The target was the Fe-S cluster assembly protein SufE from Chromatiales, used here with this sequence: MSDPKAAIAELNEEFAFFDDWTDRYQYIIDMGKQLPAFPADKQDDAHKFHGCQSQVWFDYAWDGDRLMLQGTSDATIVKGLIALLFRVYNGQTAEDILATDPELLDTLGLKAHLSANRATGLVGMIQKIRSIAAESGH

The starting design was an 88-residue minibinder: GPPRKIRLLFVAFYINDEGERVFYEFSAVIIADVDEDKVEALAANPGAPVTDPAYIKVQELILKFIAKAEKKYPGRKLRVEAAAWPIQ

This is the structural model for those sequences.
Amino acid sequence: MSDPKAAIAELNEEFAFFDDWTDRYQYIIDMGKQLPAFPADKQDDAHKFHGCQSQVWFDYAWDGDRLMLQGTSDATIVKGLIALLFRVYNGQTAEDILATDPELLDTLGLKAHLSANRATGLVGMIQKIRSIAAESGH
Amino acid sequence: GPPRKIRLLFVAFYINDEGERVFYEFSAVIIADVDEDKVEALAANPGAPVTDPAYIKVQELILKFIAKAEKKYPGRKLRVEAAAWPIQ
Repeated sequence: MSDPKAAIAELNEEFAFFDDWTDRYQYIIDMGKQLPAFPADKQDDAHKFHGCQSQVWFDYAWDGDRLMLQGTSDATIVKGLIALLFRVYNGQTAEDILATDPELLDTLGLKAHLSANRATGLVGMIQKIRSIAAESGH
Repeated sequence: GPPRKIRLLFVAFYINDEGERVFYEFSAVIIADVDEDKVEALAANPGAPVTDPAYIKVQELILKFIAKAEKKYPGRKLRVEAAAWPIQ
């Protein structure tokens, strides 16, 4: 299992395969298609992430010292962004999450190719994941 | 402000009997004085009332895309999303 820095480097290599952002957007959408199903009985207000205009549901649990993430969205593009973030953060230790500068994700070029609301939502999801790691005893 | 080049990606999909999303997609560049967030909101609610001429033209593109998607997948309840971003 790669650490968050290695996962970001792998994503950059994958994105470099594509010549333009239309193809990279399609790749992100395809990643969202692979996101595991989020339990329908957890698609409620308690699990709702309020930093996005789309409906986003989020849950987590610790498996030993590893953070396990679940999430989905009714919006296909946002679901893809969730899947991209889970490539980086799912199954990682709190130490590795916090040691990884979130600005490394900027090397993917997402902020320049997302609308302001989607970019803000992405940043909010990153900060939520990092706050979970920071507040843990792990 | 002045019109700028905007990349549009439109996605339409329906949920099949297996619960899977089946997609139809379109991409184009426009020159317009529009906010990307508002373009994306309009794609999510394409029947919304619109008075600004720039957004009326965007709405027309969305509705044309929906018509093509409905022809591809007749009888399906389609959902539409957009991504919009500026280019040089």

The site on SufE was largely helical. Target residues Trp21, Thr22, Tyr25, Gln26, Ile29 and Lys33 faced the binder's three strands, as did the region from Ser73 to Lys79. Another stretch of the target, from His113 to Arg118, met the binder's first helix and third strand. All structures and binding changes described here were predicted by computation, and none was observed in an experiment.

The first mutant had phenylalanine in place of Leu9, proline in place of Asp37 and tyrosine in place of Trp85, and its predicted recognition of the target was far poorer than that of the start. Leu9, on the binder's first strand, had rested against target Tyr25. Trp85, on the third, had touched target Trp21, Thr22, Tyr25 and His113, while Asp37, in the first helix, had hydrogen-bonded to the target loop around Ser115. The mutant could not be placed reliably, and no single swap could be blamed. The start remained the working design.

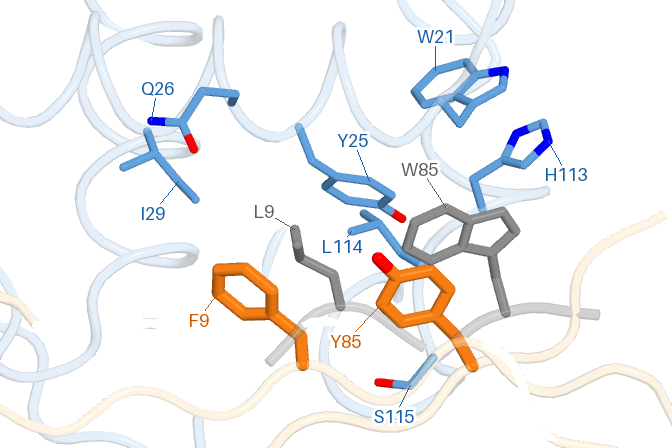
Tyrosine in place of Trp85 and phenylalanine in place of Leu9 near target Trp21, Tyr25, Ile29 and His113, with old side chains gray, new ones orange and target residues blue. These views use one predicted model apiece and draw its polar contacts as dashes; the text follows the consensus of the predictions, so the two can differ.

With proline in place of Asp37 alone, the modelled complex seemed far more loosely bound. The aspartate had hydrogen-bonded to target Ser115 and to the backbone of Ala116 and Asn117. Proline has no polar side chain to do this and can distort a helix, and either might explain why no dependable pose emerged. This swap could by itself have accounted for the first mutant's loss.

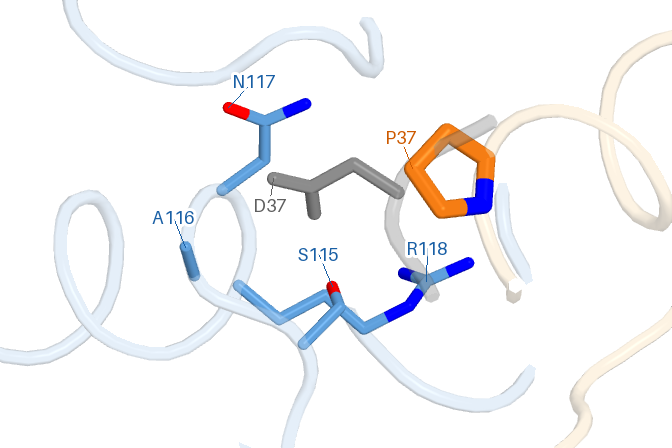
Proline in place of Asp37, beside target Ser115, Ala116, Asn117 and Arg118.

Together, asparagine in place of Arg7, phenylalanine in place of Asp37 and aspartate in place of Ala83 pushed predicted binding sharply downward. Arg7, on the first strand, had only grazed target Thr22, whereas Ala83, on the third, had lain against target Tyr25. The new arrangement was uncertain. Removing the hydrogen bonds of Asp37 and pressing a charge against an aromatic ring were both plausible causes.

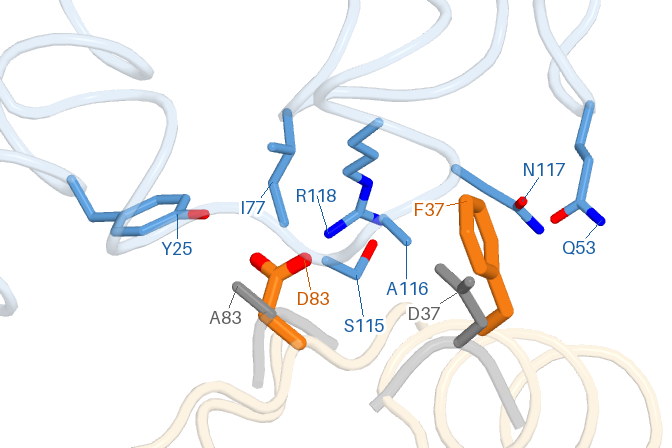
Aspartate in place of Ala83 and phenylalanine in place of Asp37, laid onto the earlier pose near target Tyr25, Ser115 and Arg118.

Against the working design, phenylalanine in place of Ala83 was predicted to lose heavily on binding. Alanine had reached target Tyr25 with only a methyl group, and with a ring there the binder found no convincing position. The likely reason was a lack of room where the strand passed close to the target.

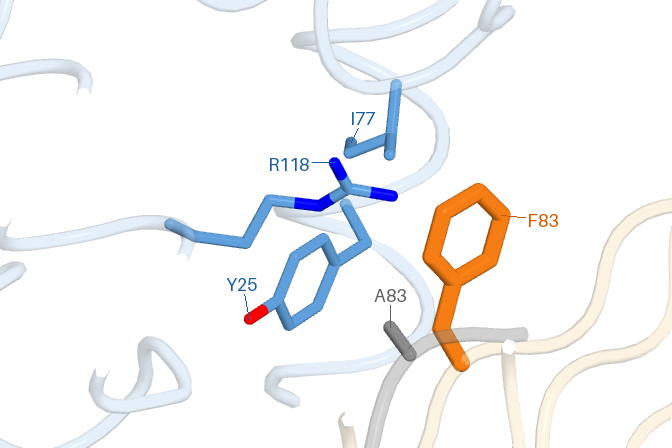
Phenylalanine in place of Ala83, with target Tyr25, Ile77 and Arg118.

Against the target, the form with isoleucine in place of Phe23 was predicted to perform far better than the working design. On the second strand, phenylalanine had touched target Ile29, Lys33 and Thr76. Isoleucine kept only the Lys33 contact, and binder Asp37 lost its hydrogen bond to the backbone of target Ala116, so the contacts did not explain the gain. A smaller, beta-branched side chain may have suited both the strand and the available space. This mutant became the working design.

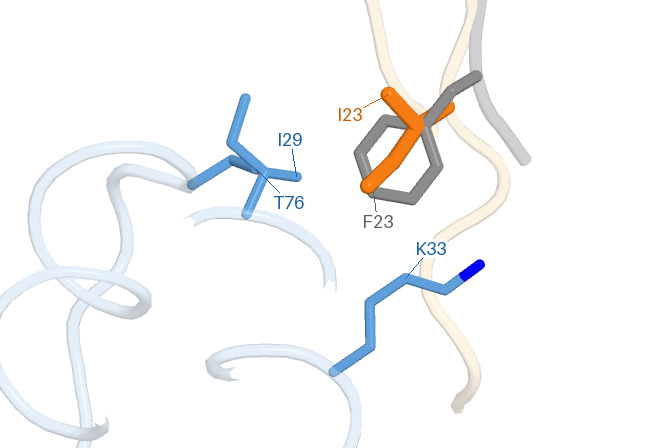
Isoleucine in place of Phe23, with target Ile29, Lys33 and Thr76.

The computed verdict on threonine in place of Glu25 was a probable gain in affinity. This second-strand position kept its hydrogen bond to target Gln26, now through a short, neutral side chain that favors strands. Elsewhere, binder Val11 came against target Ile77, binder Ile23 reached target Ile29, and binder Arg79 formed a salt bridge with target Asp74. The shorter residue may have let the sheet settle closer, and the swap was carried forward.

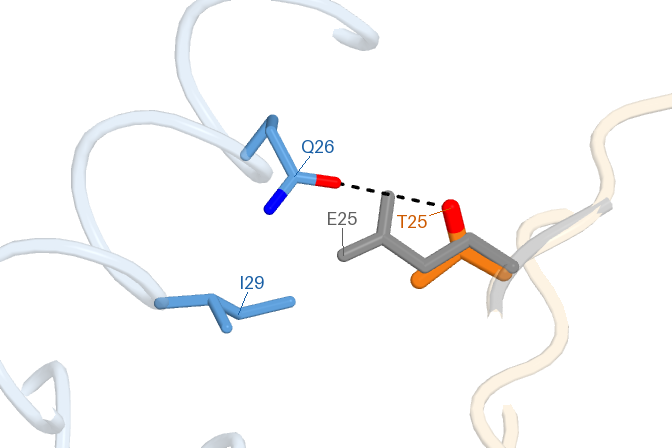
Threonine in place of Glu25, with target Gln26 and Ile29.

In the mutant with histidine in place of Glu36, proline in place of Arg79 and arginine in place of Glu81, predicted recognition was far poorer than in the working design. Glu36, in the first helix, had touched target Ser115. On the third strand, Arg79 had paired with target Asp74, and Glu81 had hydrogen-bonded to the backbone of target Thr76 and Ile77. The binder now adopted a different pose, in which His36 and Pro79 made no lasting contact and Arg81 lay against target Phe17. A proline in the strand or the reversed charge could have displaced it.

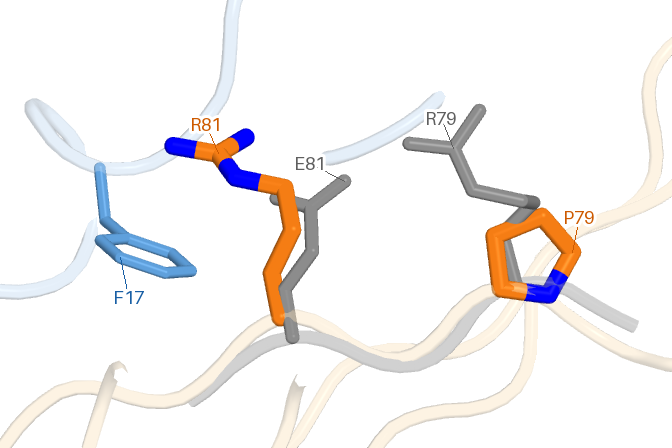
Arginine in place of Glu81 and proline in place of Arg79, with target Phe17 and the old binder laid onto the new pose.

With threonine in place of Val11, isoleucine in place of Phe13 and methionine in place of Ile23, the modelled complex seemed much more loosely bound. Val11 and Phe13, on the first strand, had joined Ile23 around target Thr76, with Val11 also covering target Ile77 and Ile23 reaching target Ile29 and Lys33. No trustworthy pose remained. Reshaping this nonpolar cluster while adding a hydroxyl probably spoiled its fit, although the effects could not be separated.

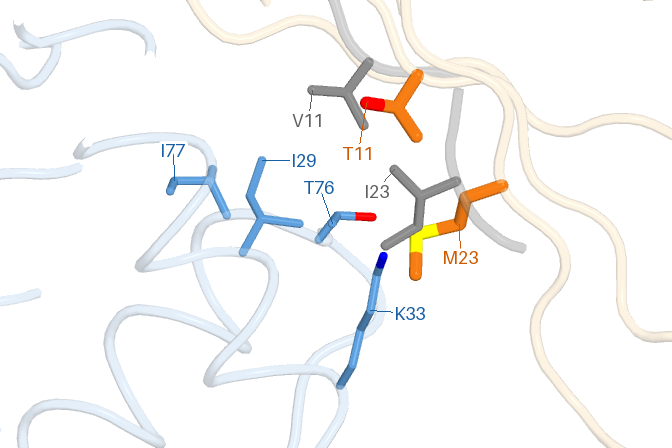
Methionine in place of Ile23 and threonine in place of Val11, with target Ile29, Lys33, Thr76 and Ile77.

Valine in place of Trp85 pushed predicted binding steeply downward. Tryptophan had spanned target Trp21, Thr22, Tyr25 and His113, whereas valine reached only Tyr25 and His113. A new contact between binder Arg7 and target Thr22 did not compensate. This aromatic corner of the site apparently needed the broad surface of the indole ring.

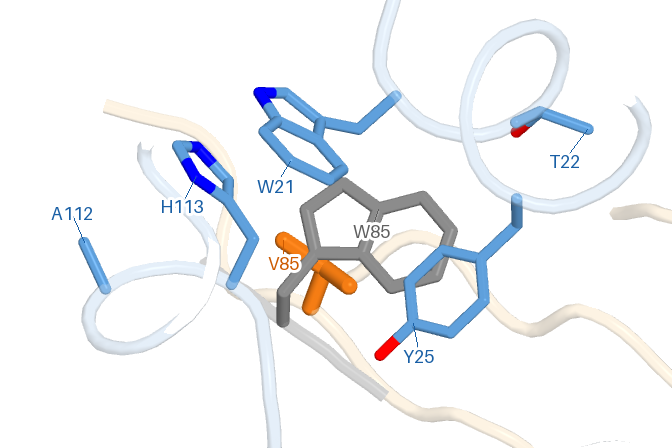
Valine in place of Trp85, with target Trp21, Thr22, Tyr25 and His113.

Against the working design, a mutant with glycine in place of Arg21, glutamate in place of Asp37 and leucine in place of Glu40 was expected to lose on binding by a wide margin. Arg21, on the second strand, had hydrogen-bonded to target Thr76 and the backbone of Ser73. In the first helix, both acids had bonded to target Ser115, and Glu40 had formed a salt bridge with target Arg118. Disturbing both polar regions at once may be why the binder could not be positioned with any certainty.

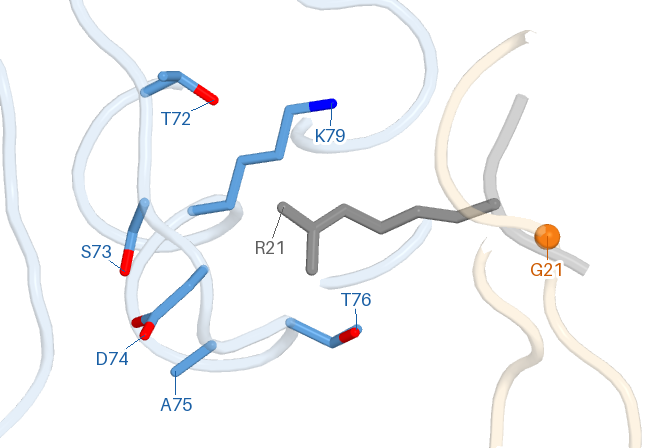
Glycine in place of Arg21, laid onto the earlier pose near target Ser73, Thr76 and Lys79.

The form with tyrosine in place of Phe13 was predicted to perform on a par with the working design. Phenylalanine had leaned on target Thr76, whereas tyrosine lay against target Asp74 and hydrogen-bonded to its backbone. One interaction seemed to have been traded for another of similar worth, and Phe13 was retained.

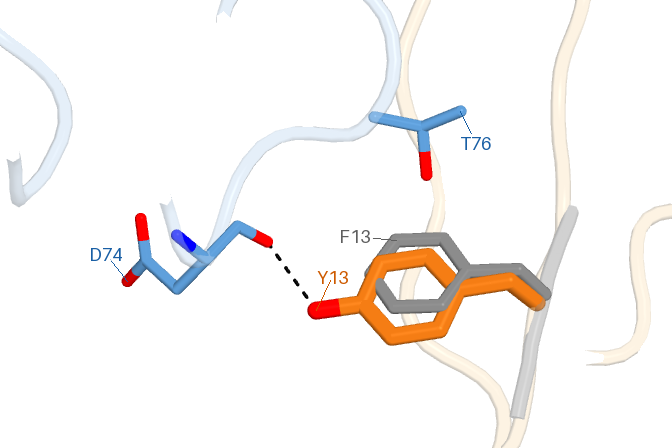
Tyrosine in place of Phe13, with target Asp74 and Thr76.

For aspartate in place of Glu40, the prediction suggested no real difference in affinity. The shorter acid kept the salt bridge with target Arg118 but gave up the hydrogen bond to target Ser115. Binder Asp37 gained bonds to target Asn117 and the backbone of Ala116, which may have offset the loss. The working design kept Glu40.

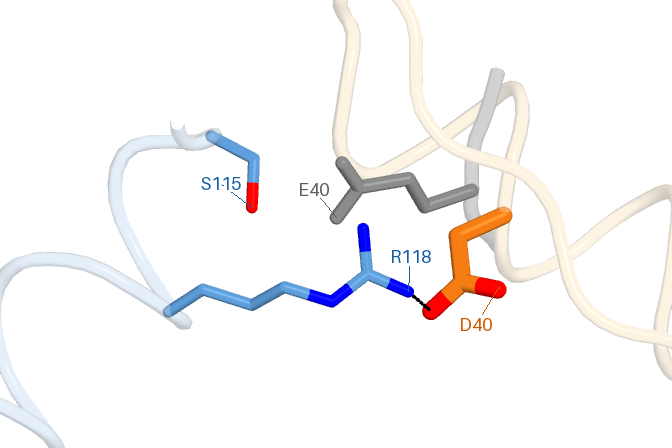
Aspartate in place of Glu40, with target Ser115 and Arg118.

In the mutant with phenylalanine in place of Leu9, glycine in place of Phe26 and proline in place of Glu36, predicted recognition was improved over the working design. Leucine had touched only target Tyr25, but the larger ring extended to Thr22 and Ile29 as well. Position 26, on the second strand, made no persistent target contact before or after. Pro36 still rested on target Ser115, and its neighbor Asp37 gained a hydrogen bond to target Asn117. Broader packing by Phe9 was a plausible source of the gain, though no mutant isolated it. All three swaps entered the working design.

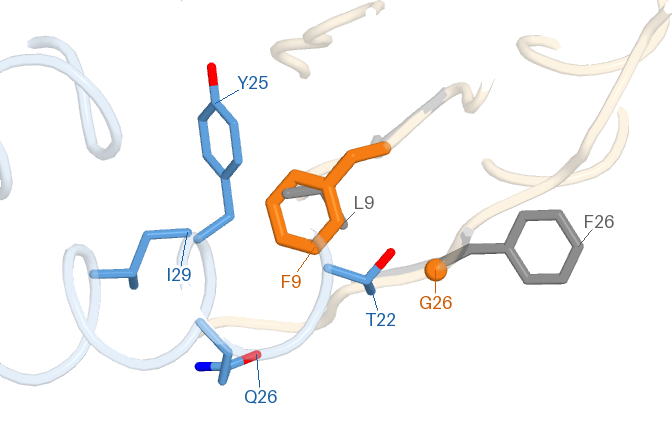
Phenylalanine in place of Leu9 and glycine in place of Phe26, with target Thr22, Tyr25, Gln26 and Ile29.

With glutamate in place of Phe13, glutamine in place of Glu40 and tryptophan in place of Arg79, the modelled complex seemed more loosely bound. Glu13 hydrogen-bonded to target Thr76, where the ring had formerly packed. Gln40 still bonded to target Ser115 and touched Arg118 but could not form the salt bridge, and Trp79 lost hold of target Asp74. Binder Arg21 also released the backbone of target Ser73 and Asp74. The missing charge pairs probably contributed to the decline.

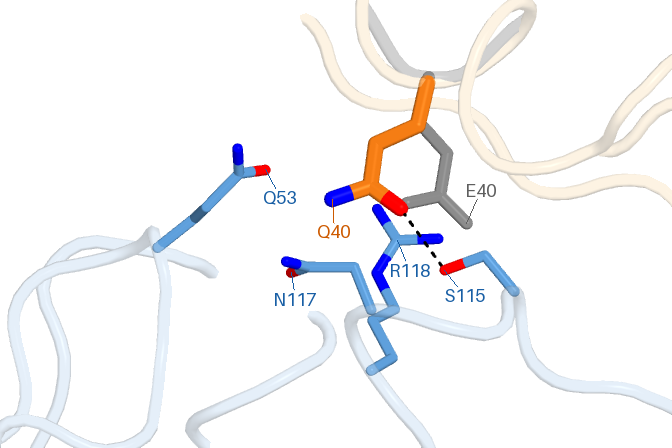
Glutamine in place of Glu40, with target Ser115, Asn117 and Arg118.

Glutamate in place of Arg21 moved predicted binding essentially nowhere. Arginine had hydrogen-bonded to target Thr76 and the backbone of Ser73 and Asp74, but it sat near the like charge of target Lys79. Glutamate gave up those bonds for a salt bridge with Lys79 and a bond from its own backbone to target Lys33. The exchange appeared about even, and Arg21 stayed.

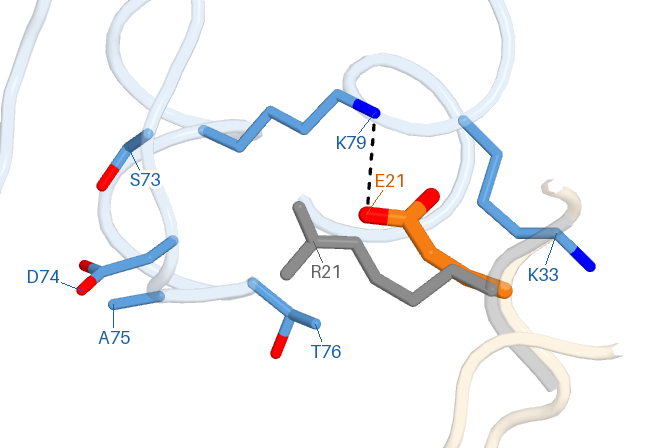
Glutamate in place of Arg21, with target Lys33, Ser73, Asp74, Thr76 and Lys79.

Against the working design, aspartate in place of Glu81 was predicted to lose on binding. Glutamate had lain along target Ala75 and Thr76 and accepted hydrogen bonds from the backbone of Thr76 and Ile77. Aspartate instead touched target Ile77 and paired with target Arg118, while binder Phe13, Arg21 and Arg79 each lost some contact. The shorter acid apparently could not reach the backbone, and the new salt bridge did not make up for it.

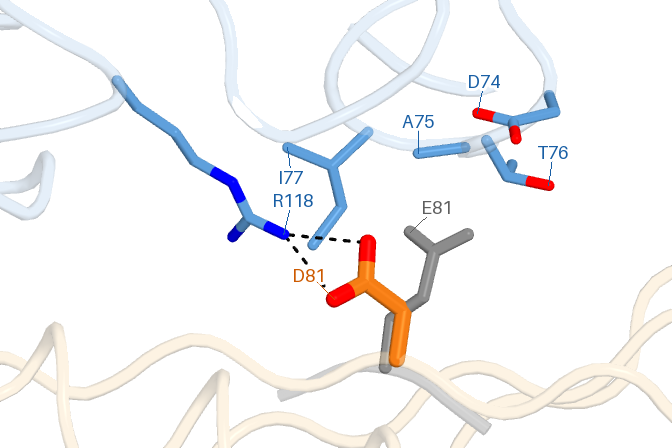
Aspartate in place of Glu81, with target Ala75, Thr76, Ile77 and Arg118.

The form with valine in place of Trp85, this time made from the design carrying Phe9, was predicted to perform far worse than the working design. Valine touched target Trp21, Tyr25 and His113 but not Thr22, and binder Arg7 gained a salt bridge with target Asp20. Keeping most of the same neighbors was not enough, presumably because valine covered much less of their surface.

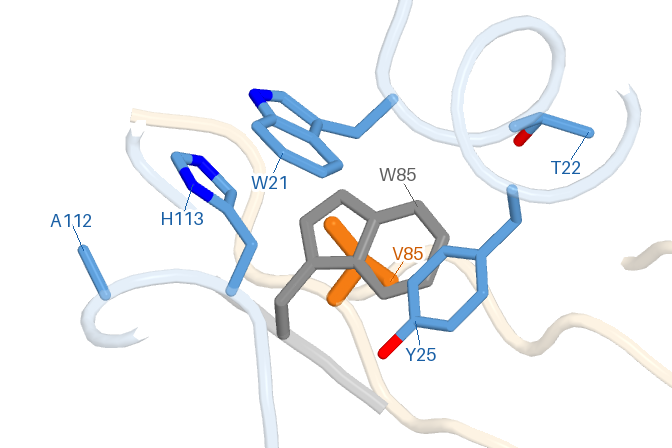
Valine in place of Trp85, with target Trp21, Thr22, Tyr25, Ala112 and His113.

The computed verdict on valine in place of each of Arg7, Phe9 and Glu81 was a probable large loss in affinity. Arg7 had merely brushed target Asp20 and Thr22, but Phe9 had covered target Thr22, Tyr25 and Ile29, and Glu81 had held the target backbone at Thr76 and Ile77. No reliable complex emerged. Although valine suits a strand, it offers neither a broad ring nor a side-chain hydrogen-bond acceptor, and either lack may have mattered.

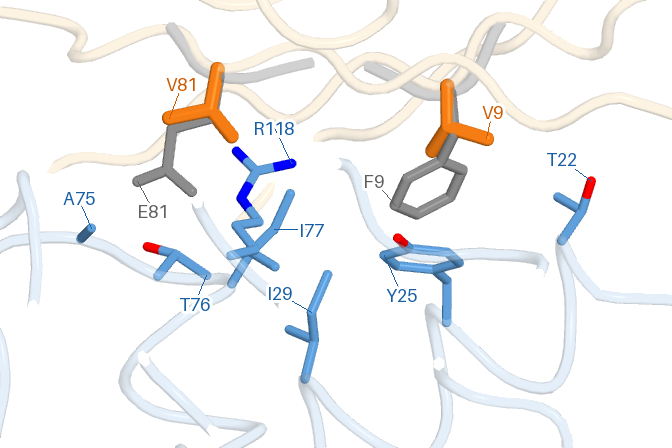
Valine in place of Phe9 and of Glu81, laid onto the earlier pose near target Thr22, Tyr25, Ile29, Thr76 and Ile77.

The best design overall differed from the start by Phe9, Ile23, Thr25, Gly26 and Pro36. It was predicted to bind far better than the start, and its interface was modelled with confidence. Its sequence was: GPPRKIRLFFVAFYINDEGERVIYTGSAVIIADVDPDKVEALAANPGAPVTDPAYIKVQELILKFIAKAEKKYPGRKLRVEAAAWPIQ

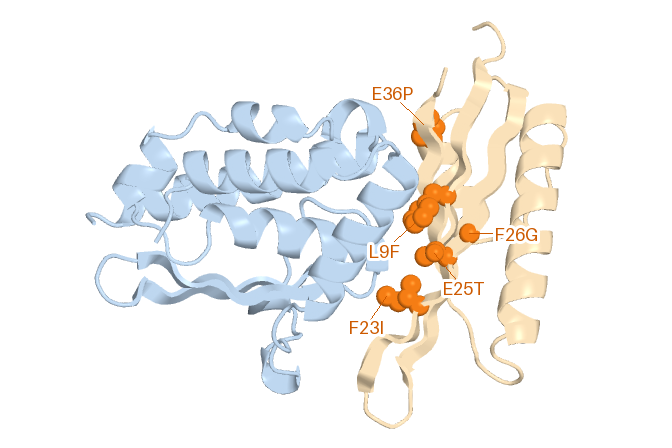
The whole final complex, with the target pale blue, the binder pale orange and the side chains that differ from the start as orange spheres.

Taken together, the predictions favored a sheet whose nonpolar side chains were sized to the surface around target Tyr25, Ile29 and Thr76. In the binder, this meant a large tryptophan at 85, a small alanine at 83 and isoleucine rather than phenylalanine at 23. Phe9 and Val11 extended that surface, although they were changed only alongside other residues, and position 13 accepted either phenylalanine or tyrosine. Short, neutral Thr25 was preferred to glutamate opposite target Gln26.

Around this packing, the predictions favored polar groups with suitable reach: binder Glu81 for the backbone of target Thr76 and Ile77, binder Asp37 for the target's Ser115 loop, an acid of either length at 40 for target Arg118, and probably binder Arg79 for target Asp74. Binder position 21 tolerated either charge. The clearest things to avoid were proline at 37, a bulky ring at 83, a shortened acid at 81 and a small side chain at 85, each of which lowered predicted binding on its own.